# Editing a minibinder against an Arthrobacter DUF488 family protein

The target is a DUF488 family protein from Arthrobacter: MAGIGGVTPSQLRLQRIYAEPDGGFRVLVDRLWPRGMSKARAELDEWFKDAAPSTELREWFGHRPERWEGFTRRYLQELENNDAVVDFAAQCAGRPETVLLFGARNEQENEAVVLRDYLLGRNLT

The starting binder is: DPNELTEEEREIMKEVPEQYEAFLRLKKKFPGLSGRKAYNFANDMLQEGESAWDKVYEIVRKAQ

Predicted starting complex, target first:
Amino acid sequence: MAGIGGVTPSQLRLQRIYAEPDGGFRVLVDRLWPRGMSKARAELDEWFKDAAPSTELREWFGHRPERWEGFTRRYLQELENNDAVVDFAAQCAGRPETVLLFGARNEQENEAVVLRDYLLGRNLT
Amino acid sequence: DPNELTEEEREIMKEVPEQYEAFLRLKKKFPGLSGRKAYNFANDMLQEGESAWDKVYEIVRKAQ
């Protein structure tokens, strides 16, 4: 099936917020403001905290690799119950490209990866 | 003062009440801790939970 709200893979990109800005509609998806980051440096178009993992889940995960699979499962459940995600997906579908920004050092195992895949209809099973 | 937060940084922290509360708690418990350090440690504490608190406490204790 198509992604939520009709969003396509070409409309979503991941980037670590500490990397050089390089275009797109820039959205920080972390709940916490990234360490050492200023608004001038971040060049955000939006700070979308409402879909970030719950405080309890974030603290339990603690970026521990052995907990990645459990984190993914629990975060997907949180996303399925979050009405703000539906509205966000529709907004992304209306733009040429949205860049989902995150602070985590591990670029493969972080909340933004799960959110992107959820928005694209991946990992729903 | 390079050790204190700008007004922008303070307003940013208020957007996440738990992050701001952690910052204030650190400043209250450790009055000599610079705003910059309290800001950074508050982030670490919330990302890693209670174990980060022990790390922050030891760092500040050694600096006194």
């Amino acid at each position: 099936m198509a992604g939520i709200g009709g969003v396509t893979p070409s409309q979503l990109r991941l980037q670590r917020i500490y990397a050089e800005p390089d275009g797109g509609f820039r959205v920080l998806v972390d709940r916490l403001w990234p360490r050492g980051m200023s608004k001038a440096r971040a060049e955000l178009d939006e700070w979308f905290k409402d879909a970030a993992p719950s405080t309890e889940l974030r603290e339990w995960f603690g970026h521990r690799p052995e907990r990645w699979e459990g984190f993914t499962r629990r975060y997907l459940q949180e996303l399925e119950n979050n009405d703000a995600v539906v509205d966000f997906a529709a907004q992304c579908a209306g733009r040429p490209e949205t860049v989902l920004l995150f602070g985590a050092r591990n670029e493969q195992e972080n909340e933004a990866v799960v959110l992107r895949d959820y928005l694209l209809g991946r990992n729903l099973t | 003062d390079p050790n204190e937060l700008t007004e922008e940084e303070r307003e940013i922290m208020k957007e996440v009440p738990e992050q701001y509360e952690a910052f204030l708690r650190l400043k209250k418990k450790f009055p000599g801790l610079s705003g910059r350090k309290a800001y950074n440690f508050a982030n670490d504490m919330l990302q890693e939970g209670e174990s980060a608190w022990d790390k922050v406490y030891e760092i500040v204790r050694k600096a006194q």

All structures here are computed, as is every verdict on whether an edit helps, hurts or preserves binding; nothing was measured.

## 1. E15V and Y39P

Binder E15 lies against target W47 and forms a salt bridge and a backbone hydrogen bond with K49, while binder Y39 grazes the target loop around W33. What happens with valine and proline in their places?

Predicted binding is weaker, and the mutant cannot be placed reliably. Valine cannot form the salt bridge and proline may distort helix 3, so either could be responsible.

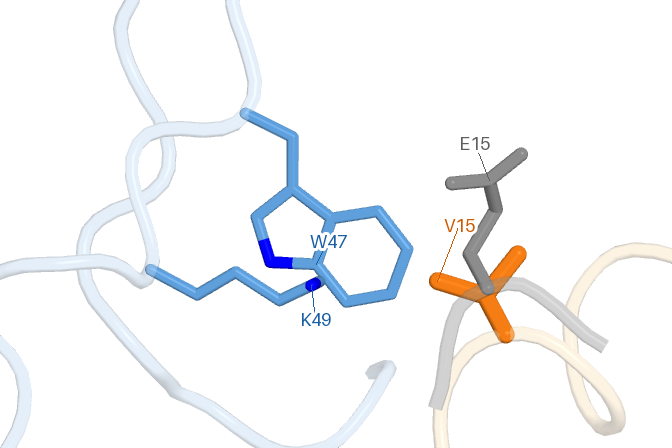
E15V beside target W47 and K49, with the old side chain gray, the new one orange and target residues blue. Throughout, dashed lines are the polar contacts of just the one model drawn; some don't hold up in repeat predictions, and the text doesn't count them.

## 2. Q19L and Q47G

Both binder glutamines touch target L32, and Q19 also hydrogen-bonds to the backbone of target W33. How do leucine and glycine compare?

The pair is predicted to be deleterious, leaving the binding mode uncertain. Leucine's side chain cannot hydrogen-bond, and glycine removes packing surface and tends to loosen helices.

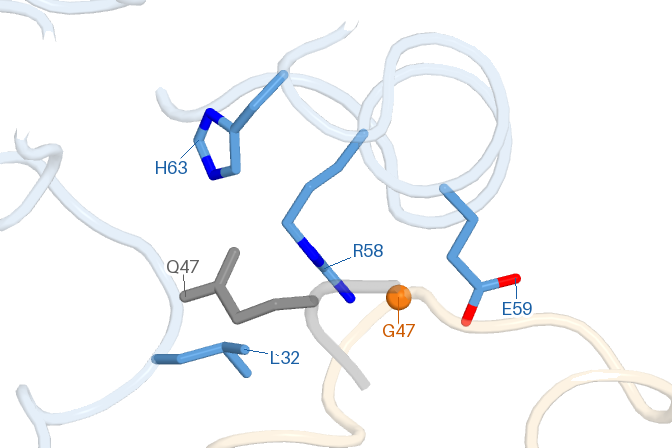
Q47G, overlaid on the earlier pose, near target L32, R58, E59 and H63.

## 3. Y20F and E48S

Neither Y20 in the binder's helix 2 nor E48 in helix 3 touches the target consistently. Does editing them matter?

The mutant is predicted to boost binding and becomes the baseline. Neither new residue makes a lasting contact, though binder D44 now packs against target R35. The effect may be indirect.

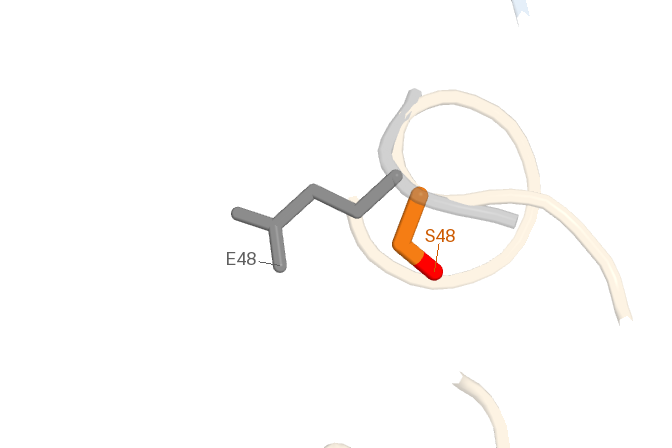
E48S, with no target residue close enough to draw.

## 4. N43Y

Binder N43 hydrogen-bonds to the backbone of target W33 and touches R35. What does a large aromatic side chain do here?

Predicted binding is stronger, and N43Y is kept. The tyrosine spreads across target L32, W33, P34 and R35. Covering this largely nonpolar stretch probably outweighs the hydrogen bonds lost at binder positions 39, 40 and 43.

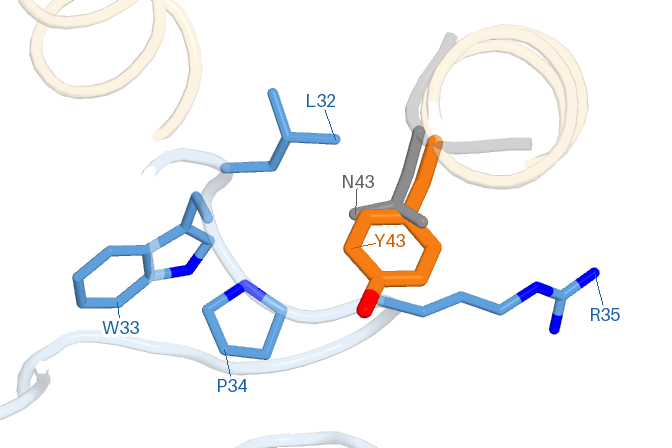
N43Y with target L32, W33, P34 and R35.

## 5. N40Q and L46M

Binder N40 touches target R35 and hydrogen-bonds to the backbone of G36; binder L46 rests on target L32. How do longer relatives fare?

They are predicted to diminish binding sharply, and no dependable complex emerges. Both are chemically conservative but more flexible, so the fit may be sensitive to shape at one or both sites.

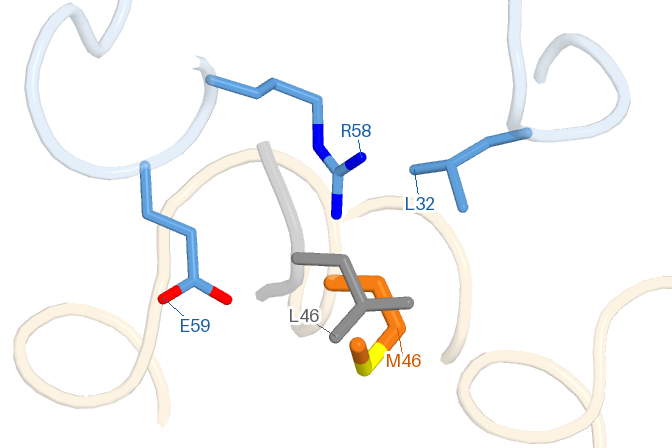
L46M near target L32, R58 and E59.

## 6. I12V and E18F

Binder I12 sits against target W33, K39 and W47, and binder E18 forms a salt bridge with target R31. What follows from shortening one and making the other aromatic?

Predicted binding is much weaker. V12 no longer reaches target W47, and F18 lies against target R31 and L32 without pairing charges. Either loss could outweigh the new contacts that binder Y39 makes.

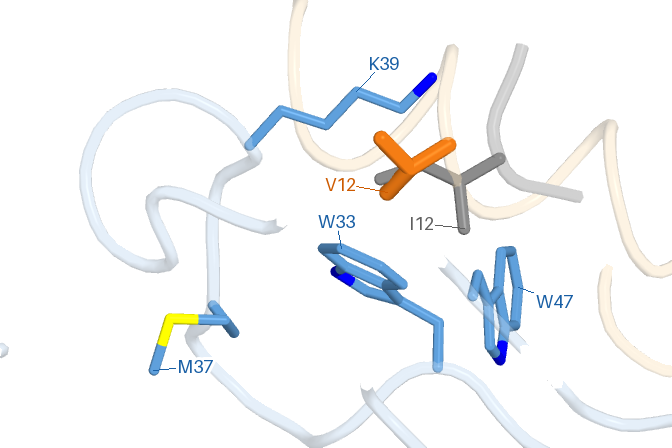
I12V with target W33, M37, K39 and W47.

## 7. Y39A and N40S

Binder Y39 only brushes target W33 and M37, while binder N40 contacts target R35 and G36. What if both shrink?

This is predicted to be beneficial, giving a new baseline. A39 has no lasting contact, and S40 retains only target R35. Binder E8 loses some contacts, but V16 gains packing against target R31 and Q19 against W33. Less bulk may let the binder settle differently, though neither edit can be credited alone.

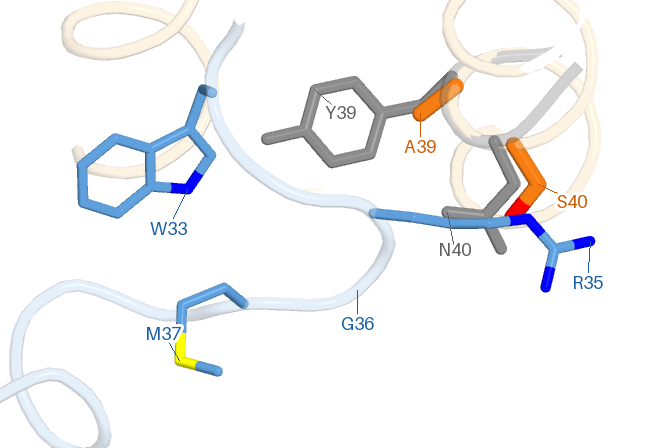
Y39A and N40S near target W33, R35, G36 and M37.

## 8. A39Y and Q47E

Binder A39 stays clear of the target, and binder Q47 touches target L32 and hydrogen-bonds to H63. What comes of restoring the tyrosine and adding a charge?

The mutant is predicted to be strongly deleterious. Yet Y39 packs against and hydrogen-bonds to target W33, while E47 keeps the glutamine's contacts and adds a salt bridge to target R58. These contacts do not explain the decline.

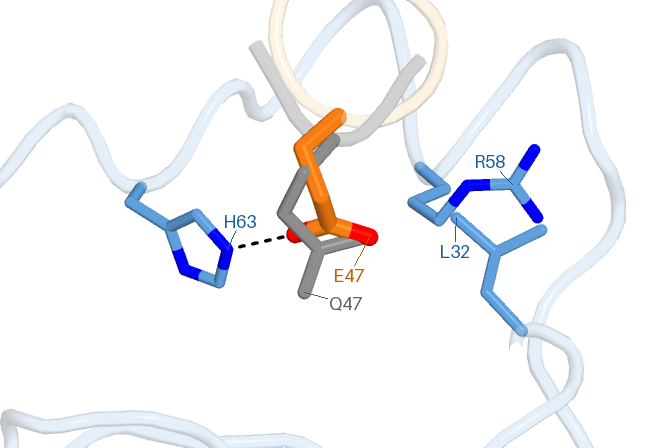
Q47E with target L32, R58 and H63.

## 9. E9Q

Binder E9, in helix 1, just grazes target S38. Does its charge matter?

Removing it is predicted to diminish binding. Q9 has no consistent target contact, but so small a loss explains little. The charge may support the helix or attract the target at longer range.

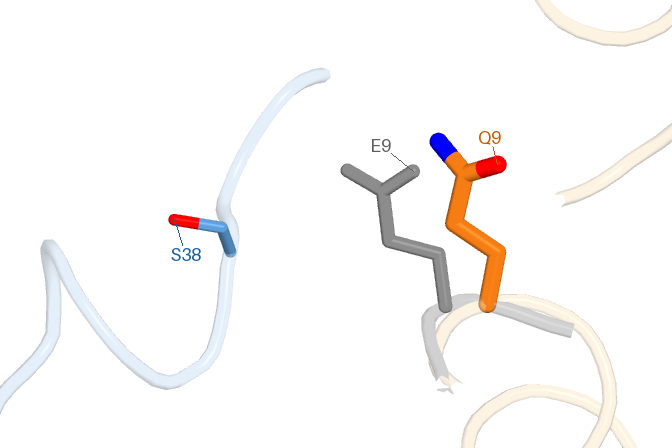
E9Q near target S38.

## 10. E8M and E9S

Binder E8 lies against target K39, and binder E9 skims target S38. What happens when both acids go?

Predicted binding is weaker. M8 touches target W33 as well as K39, and S9 makes no lasting contact, while binder I12 loses target K39 and W47. Methionine may displace I12, although losing E9 could be enough by itself.

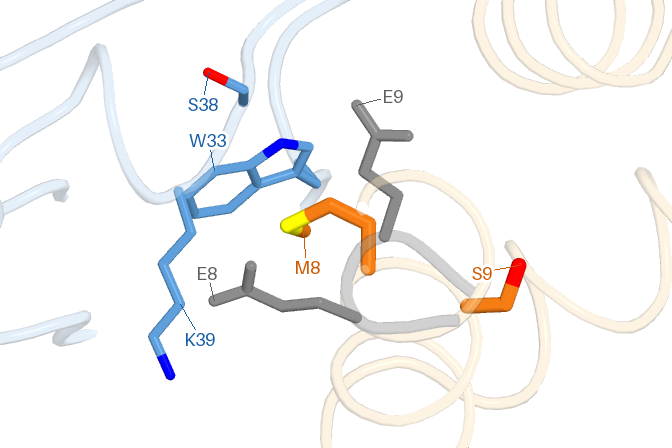
E8M and E9S with target W33, S38 and K39.

## 11. E15V and Y43I

Binder E15 contacts target W47 and K49, and binder Y43 covers target L32 through R35. How do two branched, nonpolar replacements perform?

They are predicted to be highly deleterious, with no credible bound arrangement. A salt bridge and a broad ring disappear together, and both new residues favor helices only modestly, so the cause cannot be isolated.

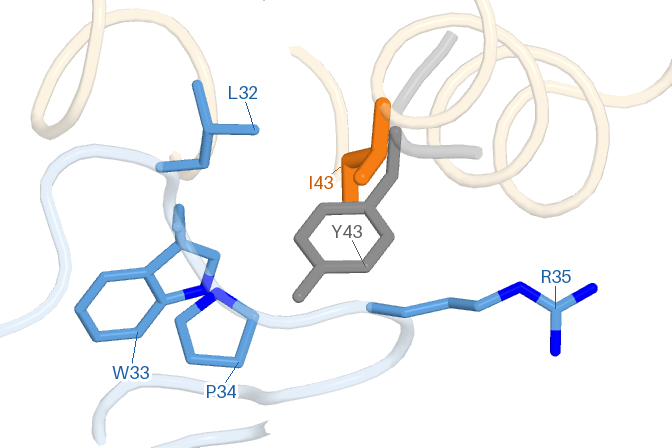
Y43I, overlaid on the earlier pose, with target L32, W33, P34 and R35.

## 12. S40N and Y43N

Binder S40 touches target R35, beside the loop stretch that binder Y43 covers. What does returning both to asparagine do?

It is predicted to diminish binding. N40 still touches target R35, and N43 regains its hydrogen bond to target W33 but gives up the broad packing. Binder Q47 also loses its bond to target H63. The result fits the value of tyrosine inferred from mutant 4.

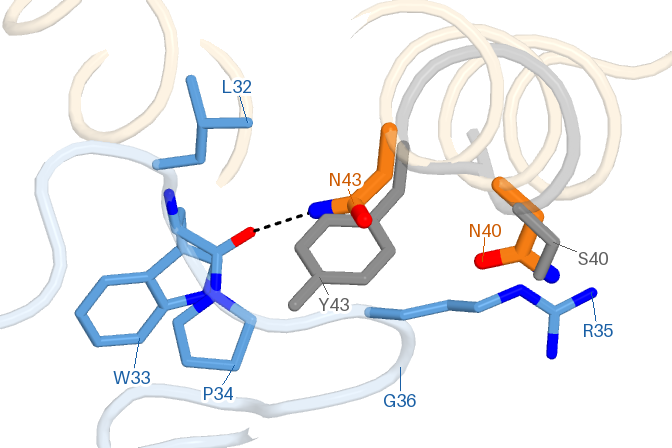
Y43N and S40N with target L32, W33, P34, R35 and G36.

## 13. E18R and S48V

Binder E18 pairs with target R31, and binder S48 lightly contacts target E59, G62 and R64. What is the effect of arginine and valine?

Predicted binding is far weaker, and the binder's placement becomes uncertain. Repulsion between binder R18 and target R31 is a plausible cause, though valine may contribute.

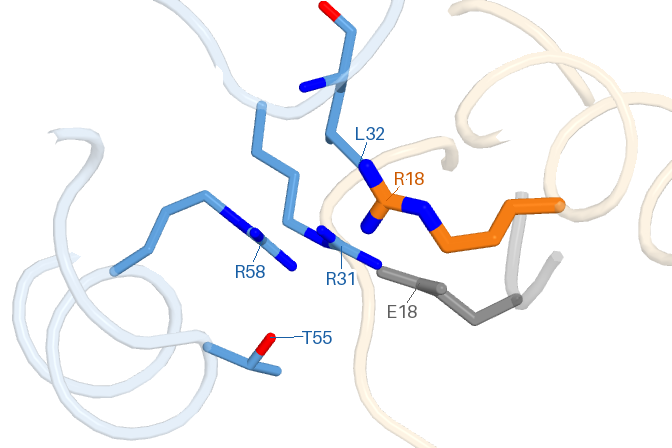
E18R, overlaid on the earlier pose, near target R31, L32, T55 and R58.

## 14. I12V, S40W, Y43W and L46D

Binder I12 meets target W33, K39 and W47, while binder S40, Y43 and L46 line the target's L32–R35 stretch. How does the interface respond to all four edits?

The combination is predicted to be severely deleterious and yields no trustworthy complex. Two tryptophans may crowd the loop, aspartate puts a charge against nonpolar target L32, and valine shortens the reach toward target W47.

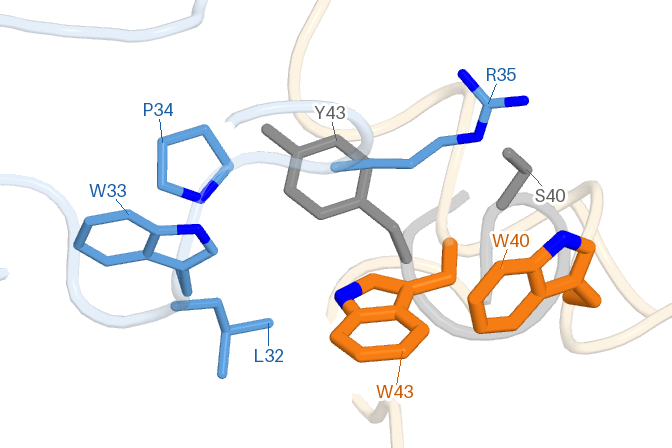
Y43W and S40W with target L32, W33, P34 and R35.

## 15. G35D, S40N, Q47E and A52D

Binder G35 and A52 make no lasting target contact; binder S40 touches target R35, and binder Q47 meets target L32 and H63. What do three acids and an asparagine bring?

Together they are predicted to boost binding, and all four enter the baseline. Neither aspartate holds a target contact, and N40 stays against target R35. E47 hydrogen-bonds to and packs against target H63, while binder V16 picks up target L32. Negative charge may suit this arginine-rich surface, but Q47E also appeared in mutant 8, so its own effect is unresolved.

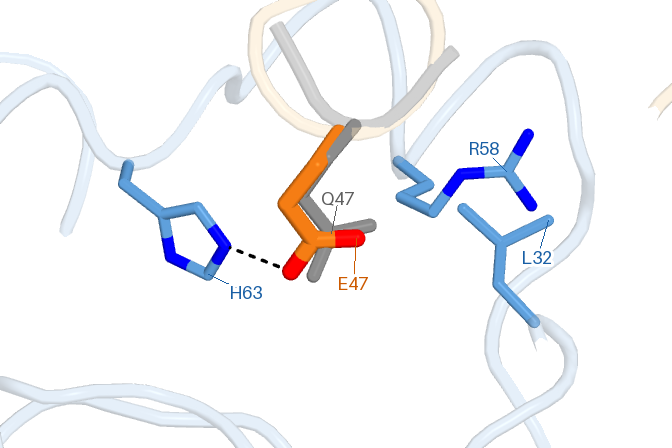
Q47E with target L32, R58 and H63.

## 16. S48L

Binder S48 skims target E59, G62 and R64. Does a larger, nonpolar residue change anything?

The edit is predicted to be neutral, so the baseline keeps serine. Leucine makes the same faint contacts, and binder E15 gains a backbone hydrogen bond to target K49. Position 48 seems too peripheral to exploit the extra bulk.

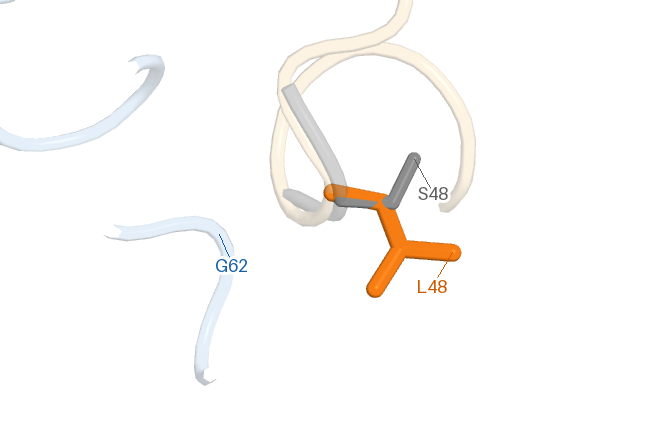
S48L near target G62.

## 17. Q19F, A39Y, Y43S and E47A

Binder Q19 contacts target L32 and W33, Y43 covers target L32 through R35, E47 holds target H63, and A39 is free. What results from rearranging aromatic and small residues among them?

Predicted binding is much weaker, and the binder adopts a different orientation. F19 and S43 now meet target G36, Y39 touches target R35, and A47 hardly contacts anything. Removing several anchors at once probably lets the binder shift.

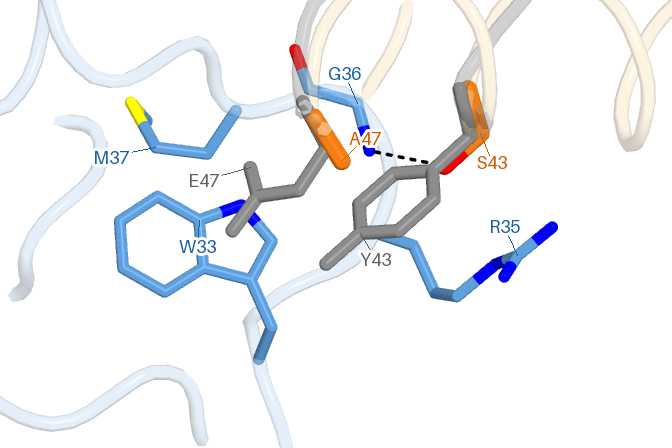
Y43S and E47A, with the old binder overlaid on the new pose, near target W33, R35, G36 and M37.

## 18. I12W, E18S, Q19E and D44W

Binder I12 nestles against target W33, K39 and W47, and binder Q19 bonds to the target's W33 backbone. Binder E18 and D44 pair with target R31 and R35. How do these replacements fare?

They are predicted to diminish binding greatly, with no reliable placement. Neither salt bridge can form, glutamate lacks glutamine's side-chain hydrogen-bond donor, and tryptophan may be too large at position 12.

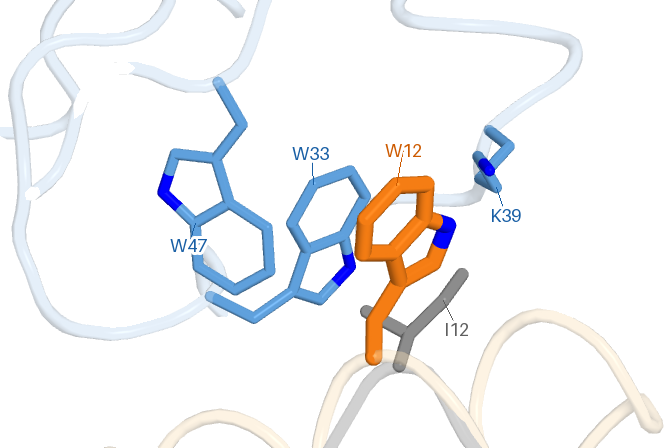
I12W, overlaid on the earlier pose, with target W33, K39 and W47.

## What this target wants from a binder

The best design is mutant 15, which has a confidently modelled interface and far stronger predicted binding than the start. It carries Y20F, G35D, Y39A, N43Y, Q47E, E48S and A52D: DPNELTEEEREIMKEVPEQFEAFLRLKKKFPGLSDRKAANFAYDMLESGESDWDKVYEIVRKAQ

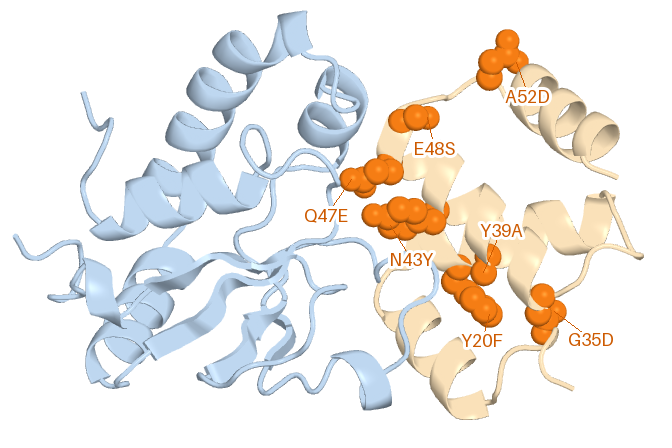
The final complex, with the target pale blue, the binder pale orange and side chains that differ from the start as orange spheres.

The predictions favor covering the target's L32–R35 loop, with the clearest evidence for tyrosine at binder position 43. Around it, binder Q19 hydrogen-bonds to the target's W33 backbone, V16 and L46 supply nonpolar contact with target L32, and a compact polar residue at 40 meets target R35. Binder I12 provides a medium-sized hydrophobic side chain against target W33, K39 and W47.

They also favor acids facing the target's basic residues: binder E15 with K49, E18 with R31, D44 with R35 and E8 beside K39. Binder E47 adds a hydrogen bond to target H63, and E9 is worth keeping despite its scant contact. Position 48 accepts serine or leucine, and alanine appears to suit position 39.

The predictions discourage removing or reversing those charges, shrinking Y43, resizing I12, crowding the loop with tryptophans, and putting proline or glycine into the contact region of helix 3. Most of these edits came in groups, so their individual costs remain inferences.